# Antibody Fv designs against an Undibacterium STAS domain-containing protein

Target sequence: MSMQAANDLNVNSATAILQSGLVAIAAGSTDFDMSRYTVVDSVAVTVMLAWQRAAVAAGKTATFRGVQDNLRSLIALYGVTDLLALEDQERH

Starting Fv, with each chain numbered sequentially: VH: QVQLVQSGAEVKKPGSSVKVSCKASGGTFLNLAISWVRQAPGQGLEWMGRIIPIVGRANYAQKFQGRVTITADESTSTAYMELSSLRSEDTAVYYCASTDLFRAKNSLALDIWGQGTMVTVSS VL: DIQMTQSPSSLSASVGDRVTITCRASQGINNYLAWYQQKPGKAPKLLIYDLDKLETGVPSRFSGSGSGTDFTFTISSLQPEDIATYYCQQLFSPLPTFGGGTKVEIK

The predicted pose of the binder on its target:
């Protein structure tokens, strides 16, 4: 069991994760659950930008839910917060 | 390793525009952020703006908002910086610099720099 | 914009001296700080990123430290090839800014 054994979205896992998201976008699915990615580096932002580019090319917008604070901080540093439809982590 | 090669020196008159090119080679262009930094003679470094080519997003320093346009041509792996309404105080060396977005770090520090392009604005 | 105040503006030191350069940010910038070296007539070169991480190929005599708003760059033993101007840069905001630079010369 473990469809996602690692909580990593980093340089080692990014290619496979990127490709799976691109397949999902091509099939019409543009809602991404980011809550499992607790070990991230700047490559996570790169993957999200690539997904957004692909979604826009398909006439859609990628949405991202469960983005944790460390990843939100990285997105802000890139100056691309407004390009990524980030949903709140918490709905209390 | 990525290399950045810039277009040659230019002499311009006040009120005109300049467009400097920055060609990337030896890497994957869409994995880069490209920044532009200028340095007037005898002065420090001044960040002007950045483009992230994979999404076409440019961000500009407030000082240059409205005068600078930064673009990227994915097909030629080339970024451009155009500065309009030139004044004598725009005389500077203009550098492009890249950040490898597939490298593990927490910021957009400028990994690789072009050789610089001297732009002289004189009447 | 976040202002970076770098000091001193210039210094002279002997080969083998410990050299210290400081930058102060106008607000907290966490670890989002880089240091660059620019030798006369050359483009800048990244030395240190993410506060204290050495870029590949950078000699270990270079180091960075600090926290909050106060940051320090150190050359543990100055070498002749270290004649350059050094710049800090904050990368905390999407609009990064440089310090004013510190020119380092050999006595």
């Amino acid at each position: 069991m473990s469809m996602q054994a690692a909580n990593d979205l980093n340089v080692n896992s990014a290619t496979a994760i990127l490709q799976s998201g691109l397949v999902a976008i091509a099939a019409g699915s543009t809602d991404f659950d980011m809550s499992r990615y607790t070990v991230v580096d700047s490559v996570a932002v790169t993957v999200m930008l690539a997904w957004q580019r692909a979604a826009v090319a398909a006439g859609k917008t990628a949405t991202f839910r469960g983005v944790q604070d460390n990843l939100r901080s990285l997105i802000a540093l890139y100056g691309v917060t407004d390009l990524l439809a980030l949903e709140d982590q918490e709905r209390h | 390793q990525v290399q950045l090669v810039q277009s040659g020196a230019e002499v311009k008159k006040p009120g005109s525009s300049v467009k400097v090119s920055c060609k990337a080679s030896g890497g994957t262009f869409l994995n880069l952020a490209i920044s532009w930094v200028r340095q007037a003679p005898g002065q420090g470094l001044e960040w002007m703006g950045r483009i992230i080519p994979i999404v076409g997003r440019a961000n500009y320093a407030q000082k240059f908002q409205g005068r600078v346009t930064i673009t990227a041509d994915e097909s030629t792996s080339t970024a451009y910086m155009e500065l309009s309404s030139l004044r004598s105080e725009d005389t500077a060396v203009y550098y492009c610099a890249s950040t490898d977005l597939f490298r593990a770090k927490n910021s957009l520090a400028l990994d690789i720099w072009g050789q610089g392009t001297m732009v002289t604005v004189s009447s | 914009d976040i202002q970076m105040t770098q000091s001193p503006s210039s210094l002279s030191a002997s080969v083998g001296d410990r050299v210290t350069i400081t930058c102060r940010a106008s607000q907290g910038i966490n670890n989002y700080l880089a240091w660059y070296q620019q030798k006369p007539g050359k483009a800048p070169k990244l030395l240190i990123y993410d506060l204290d991480k050495l870029e590949t190929g950078v000699p270990s005599r270079f180091s960075g430290s600090g926290s909050g708003t106060d940051f320090t760059f150190t050359i543990s033993s100055l070498q002749p090839e270290d004649i350059a101007t050094y710049y800090c840069q904050q990368l905390f905001s999407p609009l990064p800014t440089f310090g004013g630079g510190t020119k380092v010369e050999i006595k």

All structures and binding effects described here are computed predictions, and none is a measurement.

## Heavy-chain I52L

Heavy-chain I52L, in CDR-H2, may make the binder far more potent than the starting Fv. The starting Fv cannot be placed reliably on the target, whereas this design settles with L52 at the edge of a hydrophobic patch formed by target L49, Y78 and V80. Such light contact hardly explains the gain, though leucine's different branching may help the loop fit. This becomes the working design.

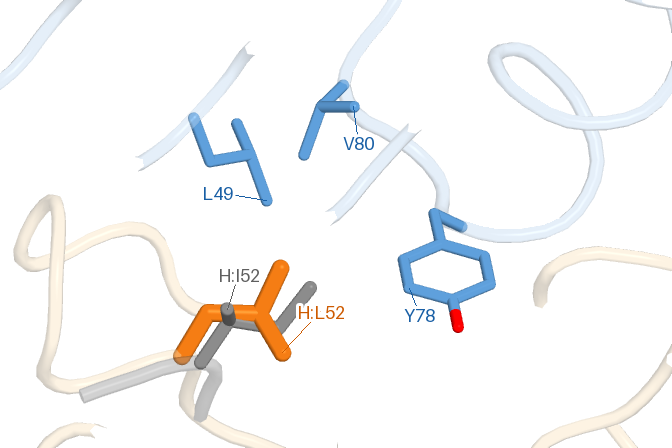
Heavy-chain I52L near target L49, Y78 and V80, with the old side chain gray, the new one orange and target residues blue. Only one of the repeated predictions is pictured each time, with dashes for its possible hydrogen bonds; only those that persist from model to model count as bonds in the text.

## Heavy-chain V55F

Heavy-chain V55F probably impairs binding severely in the modelled complex. V55 of CDR-H2 rests against target L49 and L83, and with phenylalanine the model no longer finds a dependable binding position. The ring may be too bulky for this spot, so valine stays.

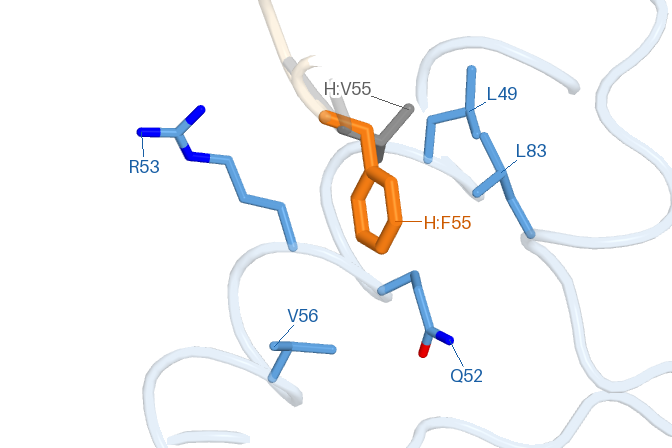
Heavy-chain V55F with target L49, R53 and L83.

## Heavy-chain L108F

The heavy-chain L108F variant is predicted to bind about as well as the working design. L108 of CDR-H3 lies against target Y78, and phenylalanine keeps that contact while also reaching target L77. The extra contact brings no clear benefit, and the replacement is not kept.

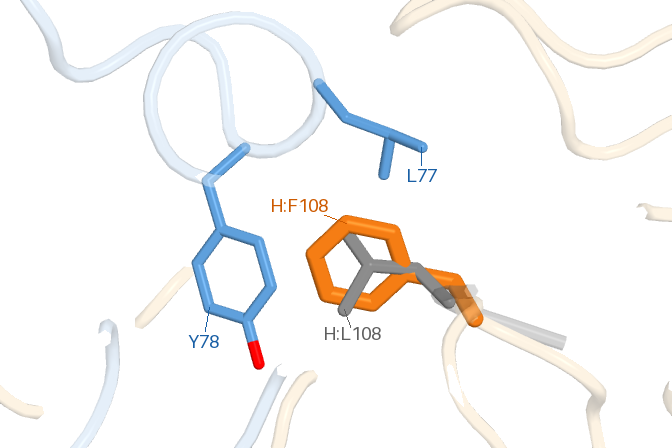
Heavy-chain L108F with target L77 and Y78.

## Light-chain F92H

Light-chain F92H may give a more potent binder than the working design. Both residues at this CDR-L3 position only graze target L77, so the contacts do not explain the predicted gain. A large hydrophobic ring may be unhelpful at the rim of the interface. H92 joins the working design.

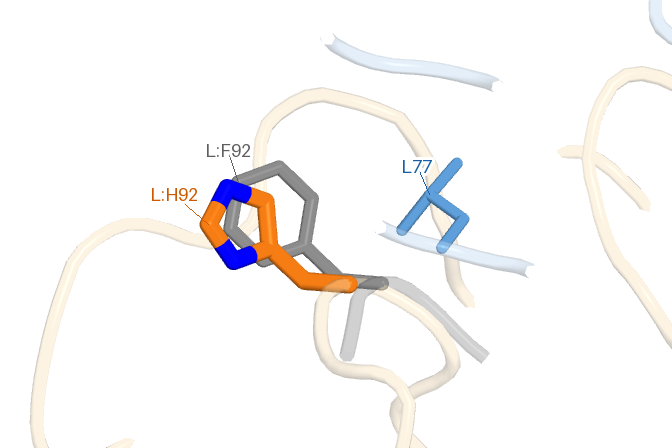
Light-chain F92H beside target L77.

## Heavy-chain R57Y and L108T, light-chain L91P

Heavy-chain R57Y and L108T with light-chain L91P are expected to weaken binding greatly. R57 of CDR-H2 forms a salt bridge with target D82 and a hydrogen bond to the G79 backbone while leaning on V80 and L83. Tyrosine keeps only the nonpolar contacts.

Heavy-chain T108 touches target L77 as well as Y78, and light-chain position 91 still just brushes L77. Elsewhere, heavy-chain L30 leaves target R53 and light-chain P94 leaves G79. Losing arginine's polar bonds is a plausible cause, but it is not tested alone. All three replacements are dropped.

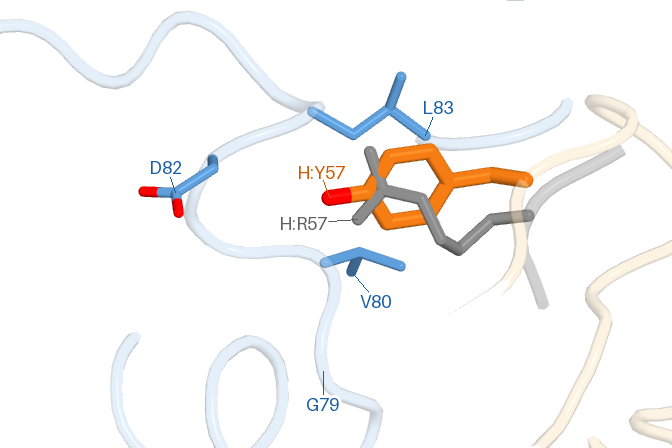
Heavy-chain R57Y with target G79, V80, D82 and L83.

## Heavy-chain A104S and L108P

The variant carrying heavy-chain A104S and L108P is a stronger predicted binder than the working design. In CDR-H3, A104 touches target V11, whereas serine hydrogen-bonds to target D41. Proline preserves the contact with target Y78.

Nearby, heavy-chain L101 trades its backbone hydrogen bond to target T46 for bonds to S42 and the V43 backbone, and gains contact with V45. The new hydroxyl and the stiffer proline may together reseat the loop, though their shares cannot be separated. Both are carried forward.

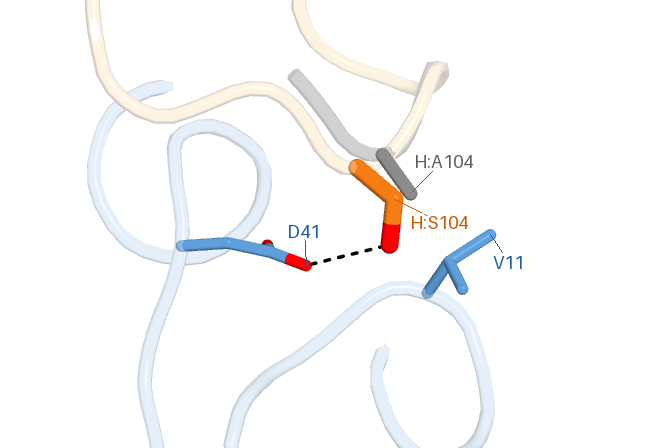
Heavy-chain A104S with target V11 and D41.

## Heavy-chain I54L, K105R and P108F

Heavy-chain I54L, K105R and P108F together may leave the binder less potent than the working design. L54 in CDR-H2 keeps isoleucine's contacts with target L49 and A50 and its backbone bond to R53, and now also leans on R53. F108 still meets target Y78. R105 retains only part of lysine's backbone bonding to target S42.

Heavy-chain L101 also reverts to bonding with target T46, giving up its bonds to S42 and V43 and its contact with V45. This suggests the previous CDR-H3 arrangement matters, without singling out a replacement. None is kept.

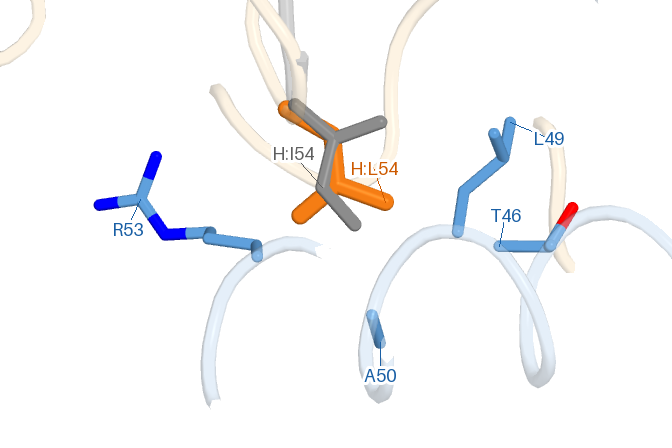
Heavy-chain I54L with target L49, A50 and R53.

## Heavy-chain N31T, R57L and N59V

Heavy-chain N31T, R57L and N59V probably impair modelled binding heavily. Position 31 in CDR-H1 remains marginal to target T46, and position 59 in CDR-H2 skims G79 but no longer Y78. L57 still covers target V80 and L83, but its hydrocarbon side chain cannot bond to D82 or the G79 backbone.

CDR-H3 also loses contacts with target T46 and L74. Both designs lacking R57 fare much worse, which points to its polar bonds, although each carries other changes. The working design stands.

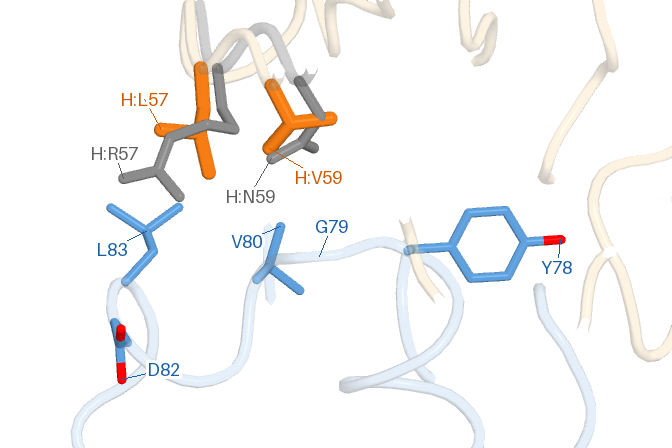
Heavy-chain R57L and N59V with target Y78, G79, V80, D82 and L83.

## Heavy-chain K105Y

The heavy-chain K105Y variant is computed to be a much weaker binder than the working design. Tyrosine keeps lysine's backbone hydrogen bonds to target S42, but neighboring heavy-chain N106 loses its contact with target L74 and its backbone bond to Y78. The ring may disturb the loop, or the lost charge may matter. Lysine stays.

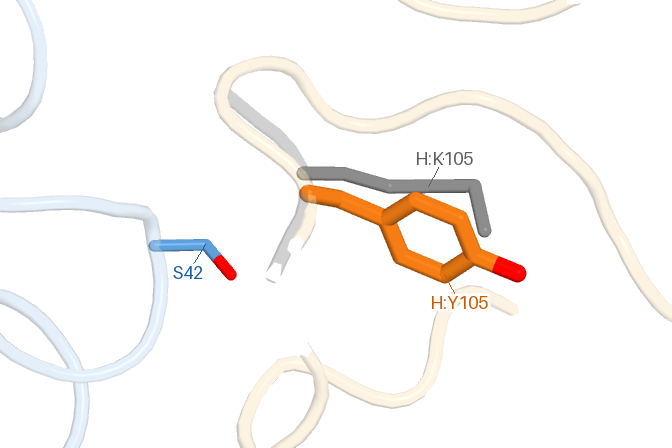
Heavy-chain K105Y beside target S42.

## Light-chain H92G

Light-chain H92G may leave the binder about as potent as the working design. Glycine, like histidine, makes only glancing contact with target L77. The earlier gain here may therefore owe more to removing phenylalanine than to adding histidine. The working design keeps H92.

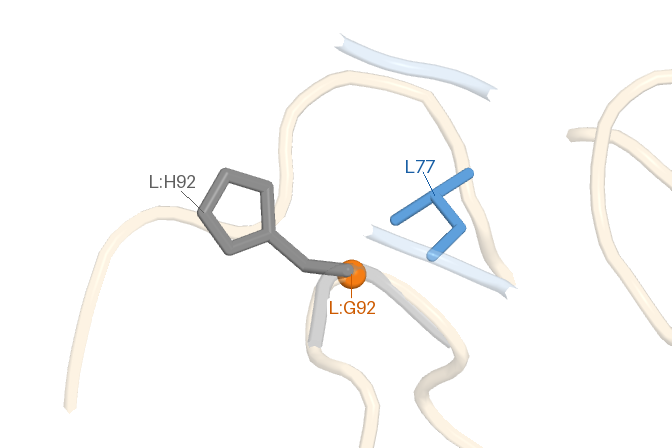
Light-chain H92G beside target L77.

## Heavy-chain F102M and N106G, light-chain H92G

Heavy-chain F102M and N106G with light-chain H92G are predicted to improve binding. In CDR-H3, methionine keeps phenylalanine's contacts with target V43 and T46 but not A14. G106 gives up asparagine's close contact with target L74 and the backbone bond to Y78. Light-chain G92 stays peripheral, while heavy-chain N59 settles against target G79.

These mostly reduced contacts do not account for the gain. Since H92G alone changes little, the more flexible heavy-chain residues may be letting the loop sit more comfortably. All three enter the working design.

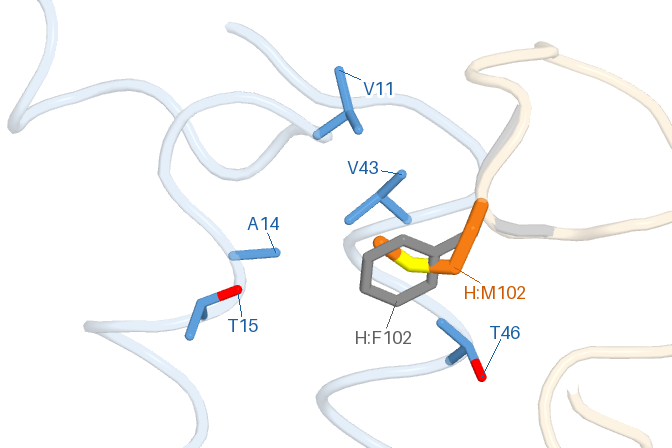
Heavy-chain F102M with target A14, V43 and T46.

## Heavy-chain L101H

The heavy-chain L101H variant is expected to bind far more weakly than the working design. L101 nestles among target S42, V45, T46 and Y78, with its backbone bonded to S42 and V43. Histidine still touches T46 and Y78 and adds a hydrogen bond to Y78, but loses the rest.

Heavy-chain M102 also comes away from target T46, and N59 from G79. A flat, polar ring seems a poor substitute for leucine in this largely nonpolar site, so L101 stays.

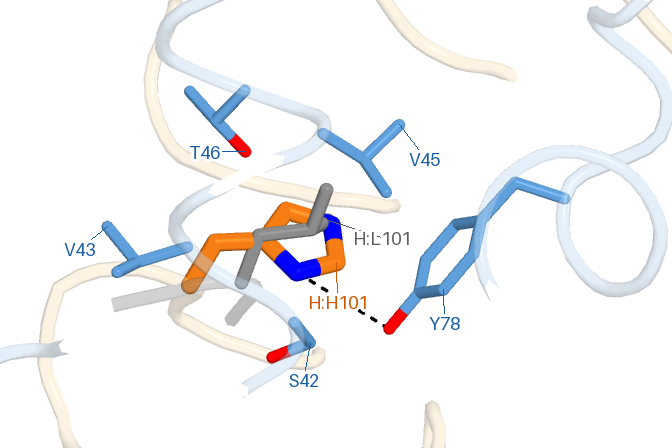
Heavy-chain L101H with target S42, V43, V45, T46 and Y78.

## Heavy-chain P53V, light-chain Y32R

Heavy-chain P53V with light-chain Y32R may make the binder far less potent than the working design. Position 53 of CDR-H2 is only just in reach of target R53 either way, and position 32 of CDR-L1 still lies against target L77.

Heavy-chain L30 regains target R53, but heavy-chain R50 loses its packing with Y78, N59 leaves G79, and L101 loses its bond to S42. Removing proline could reshape CDR-H2, and a charge beside L77 could be unfavorable. Neither replacement is kept.

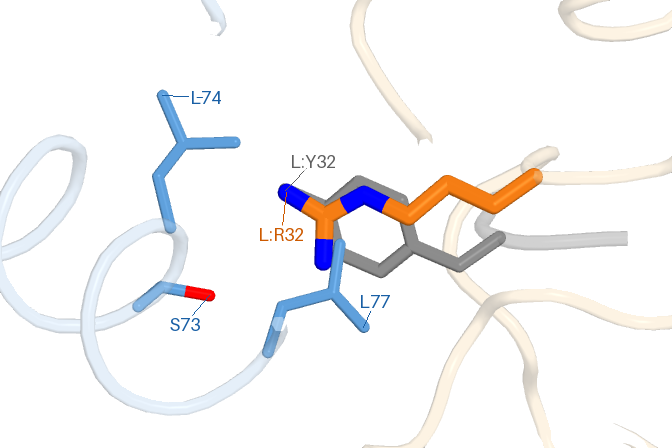
Light-chain Y32R with target S73, L74 and L77.

## Heavy-chain I54V

Heavy-chain I54V probably makes little difference to predicted binding. The shorter valine keeps the contact with target L49 and the backbone bond to R53, and touches R53 in place of A50. Heavy-chain N31 gains a hydrogen bond to target T46. A smaller aliphatic residue appears tolerated, but the working design retains isoleucine.

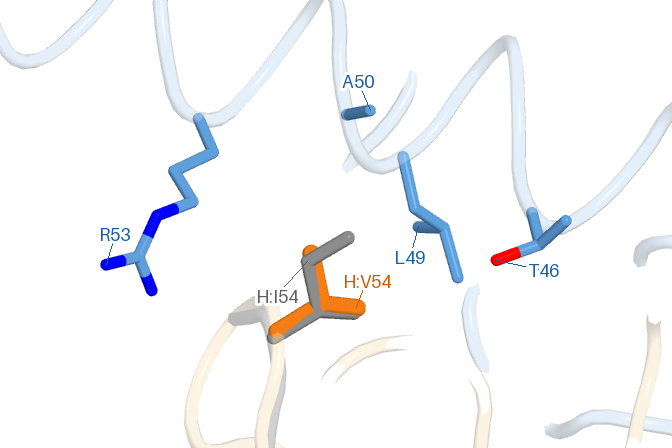
Heavy-chain I54V with target T46, L49, A50 and R53.

## Heavy-chain I54W

The heavy-chain I54W variant is modelled as a much weaker binder than the working design. Tryptophan lies against target A50 and R53, but loses both the L49 contact and the backbone bond to R53 that isoleucine and valine share.

The salt bridge between heavy-chain framework E74 and target R53 also breaks, and heavy-chain N59 and L101 lose packing with G79 and S42, respectively. A new backbone bond from heavy-chain R103 to target S42 does not compensate. The large ring likely displaces CDR-H2, and isoleucine stays.

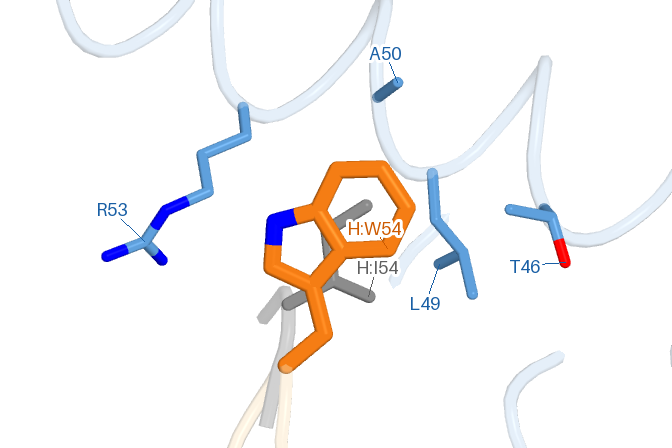
Heavy-chain I54W with target T46, L49, A50 and R53.

## What the predictions favor

The best design carries heavy-chain I52L, F102M, A104S, N106G and L108P with light-chain F92G. It has a confidently modelled interface and is predicted to bind far better than the start.

Final sequence: VH: QVQLVQSGAEVKKPGSSVKVSCKASGGTFLNLAISWVRQAPGQGLEWMGRILPIVGRANYAQKFQGRVTITADESTSTAYMELSSLRSEDTAVYYCASTDLMRSKGSPALDIWGQGTMVTVSS VL: DIQMTQSPSSLSASVGDRVTITCRASQGINNYLAWYQQKPGKAPKLLIYDLDKLETGVPSRFSGSGSGTDFTFTISSLQPEDIATYYCQQLGSPLPTFGGGTKVEIK

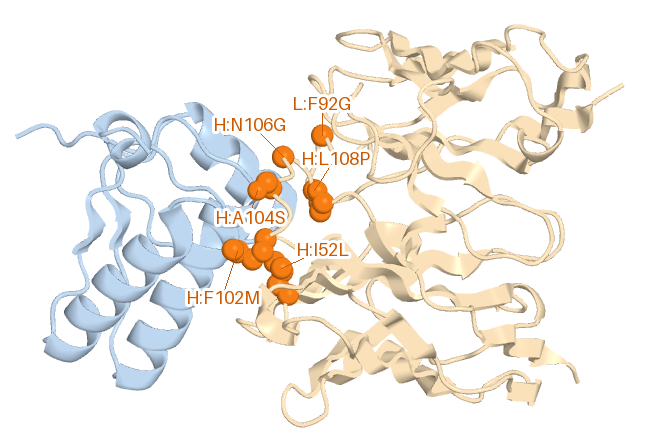
The final complex, with the target pale blue, the binder pale orange and side chains that differ from the start as orange spheres.

The predictions favor modest aliphatic side chains in CDR-H2: heavy-chain L52 against target Y78, isoleucine or valine at 54 against L49, and V55 against L49 and L83. Charged residues flank this patch, with heavy-chain R57 pairing with target D82 and heavy-chain E74 with target R53.

In CDR-H3, they favor L101 against target V45, T46 and Y78, and backbone bonds from L101 and K105 to the target's S42–V43 stretch. M102, S104, G106 and P108 are supported only in combination. Target Y78 is a hub, also engaged by heavy-chain R50, S107 and P108. Light-chain Y32 covers target L77, while light-chain position 92 needs no side chain.

The main things to avoid are large rings at heavy-chain 54, 55 and 105, histidine at 101 and, less certainly, losing R57. Added contacts appear to be worth little if the loops lose their backbone bonds to the target.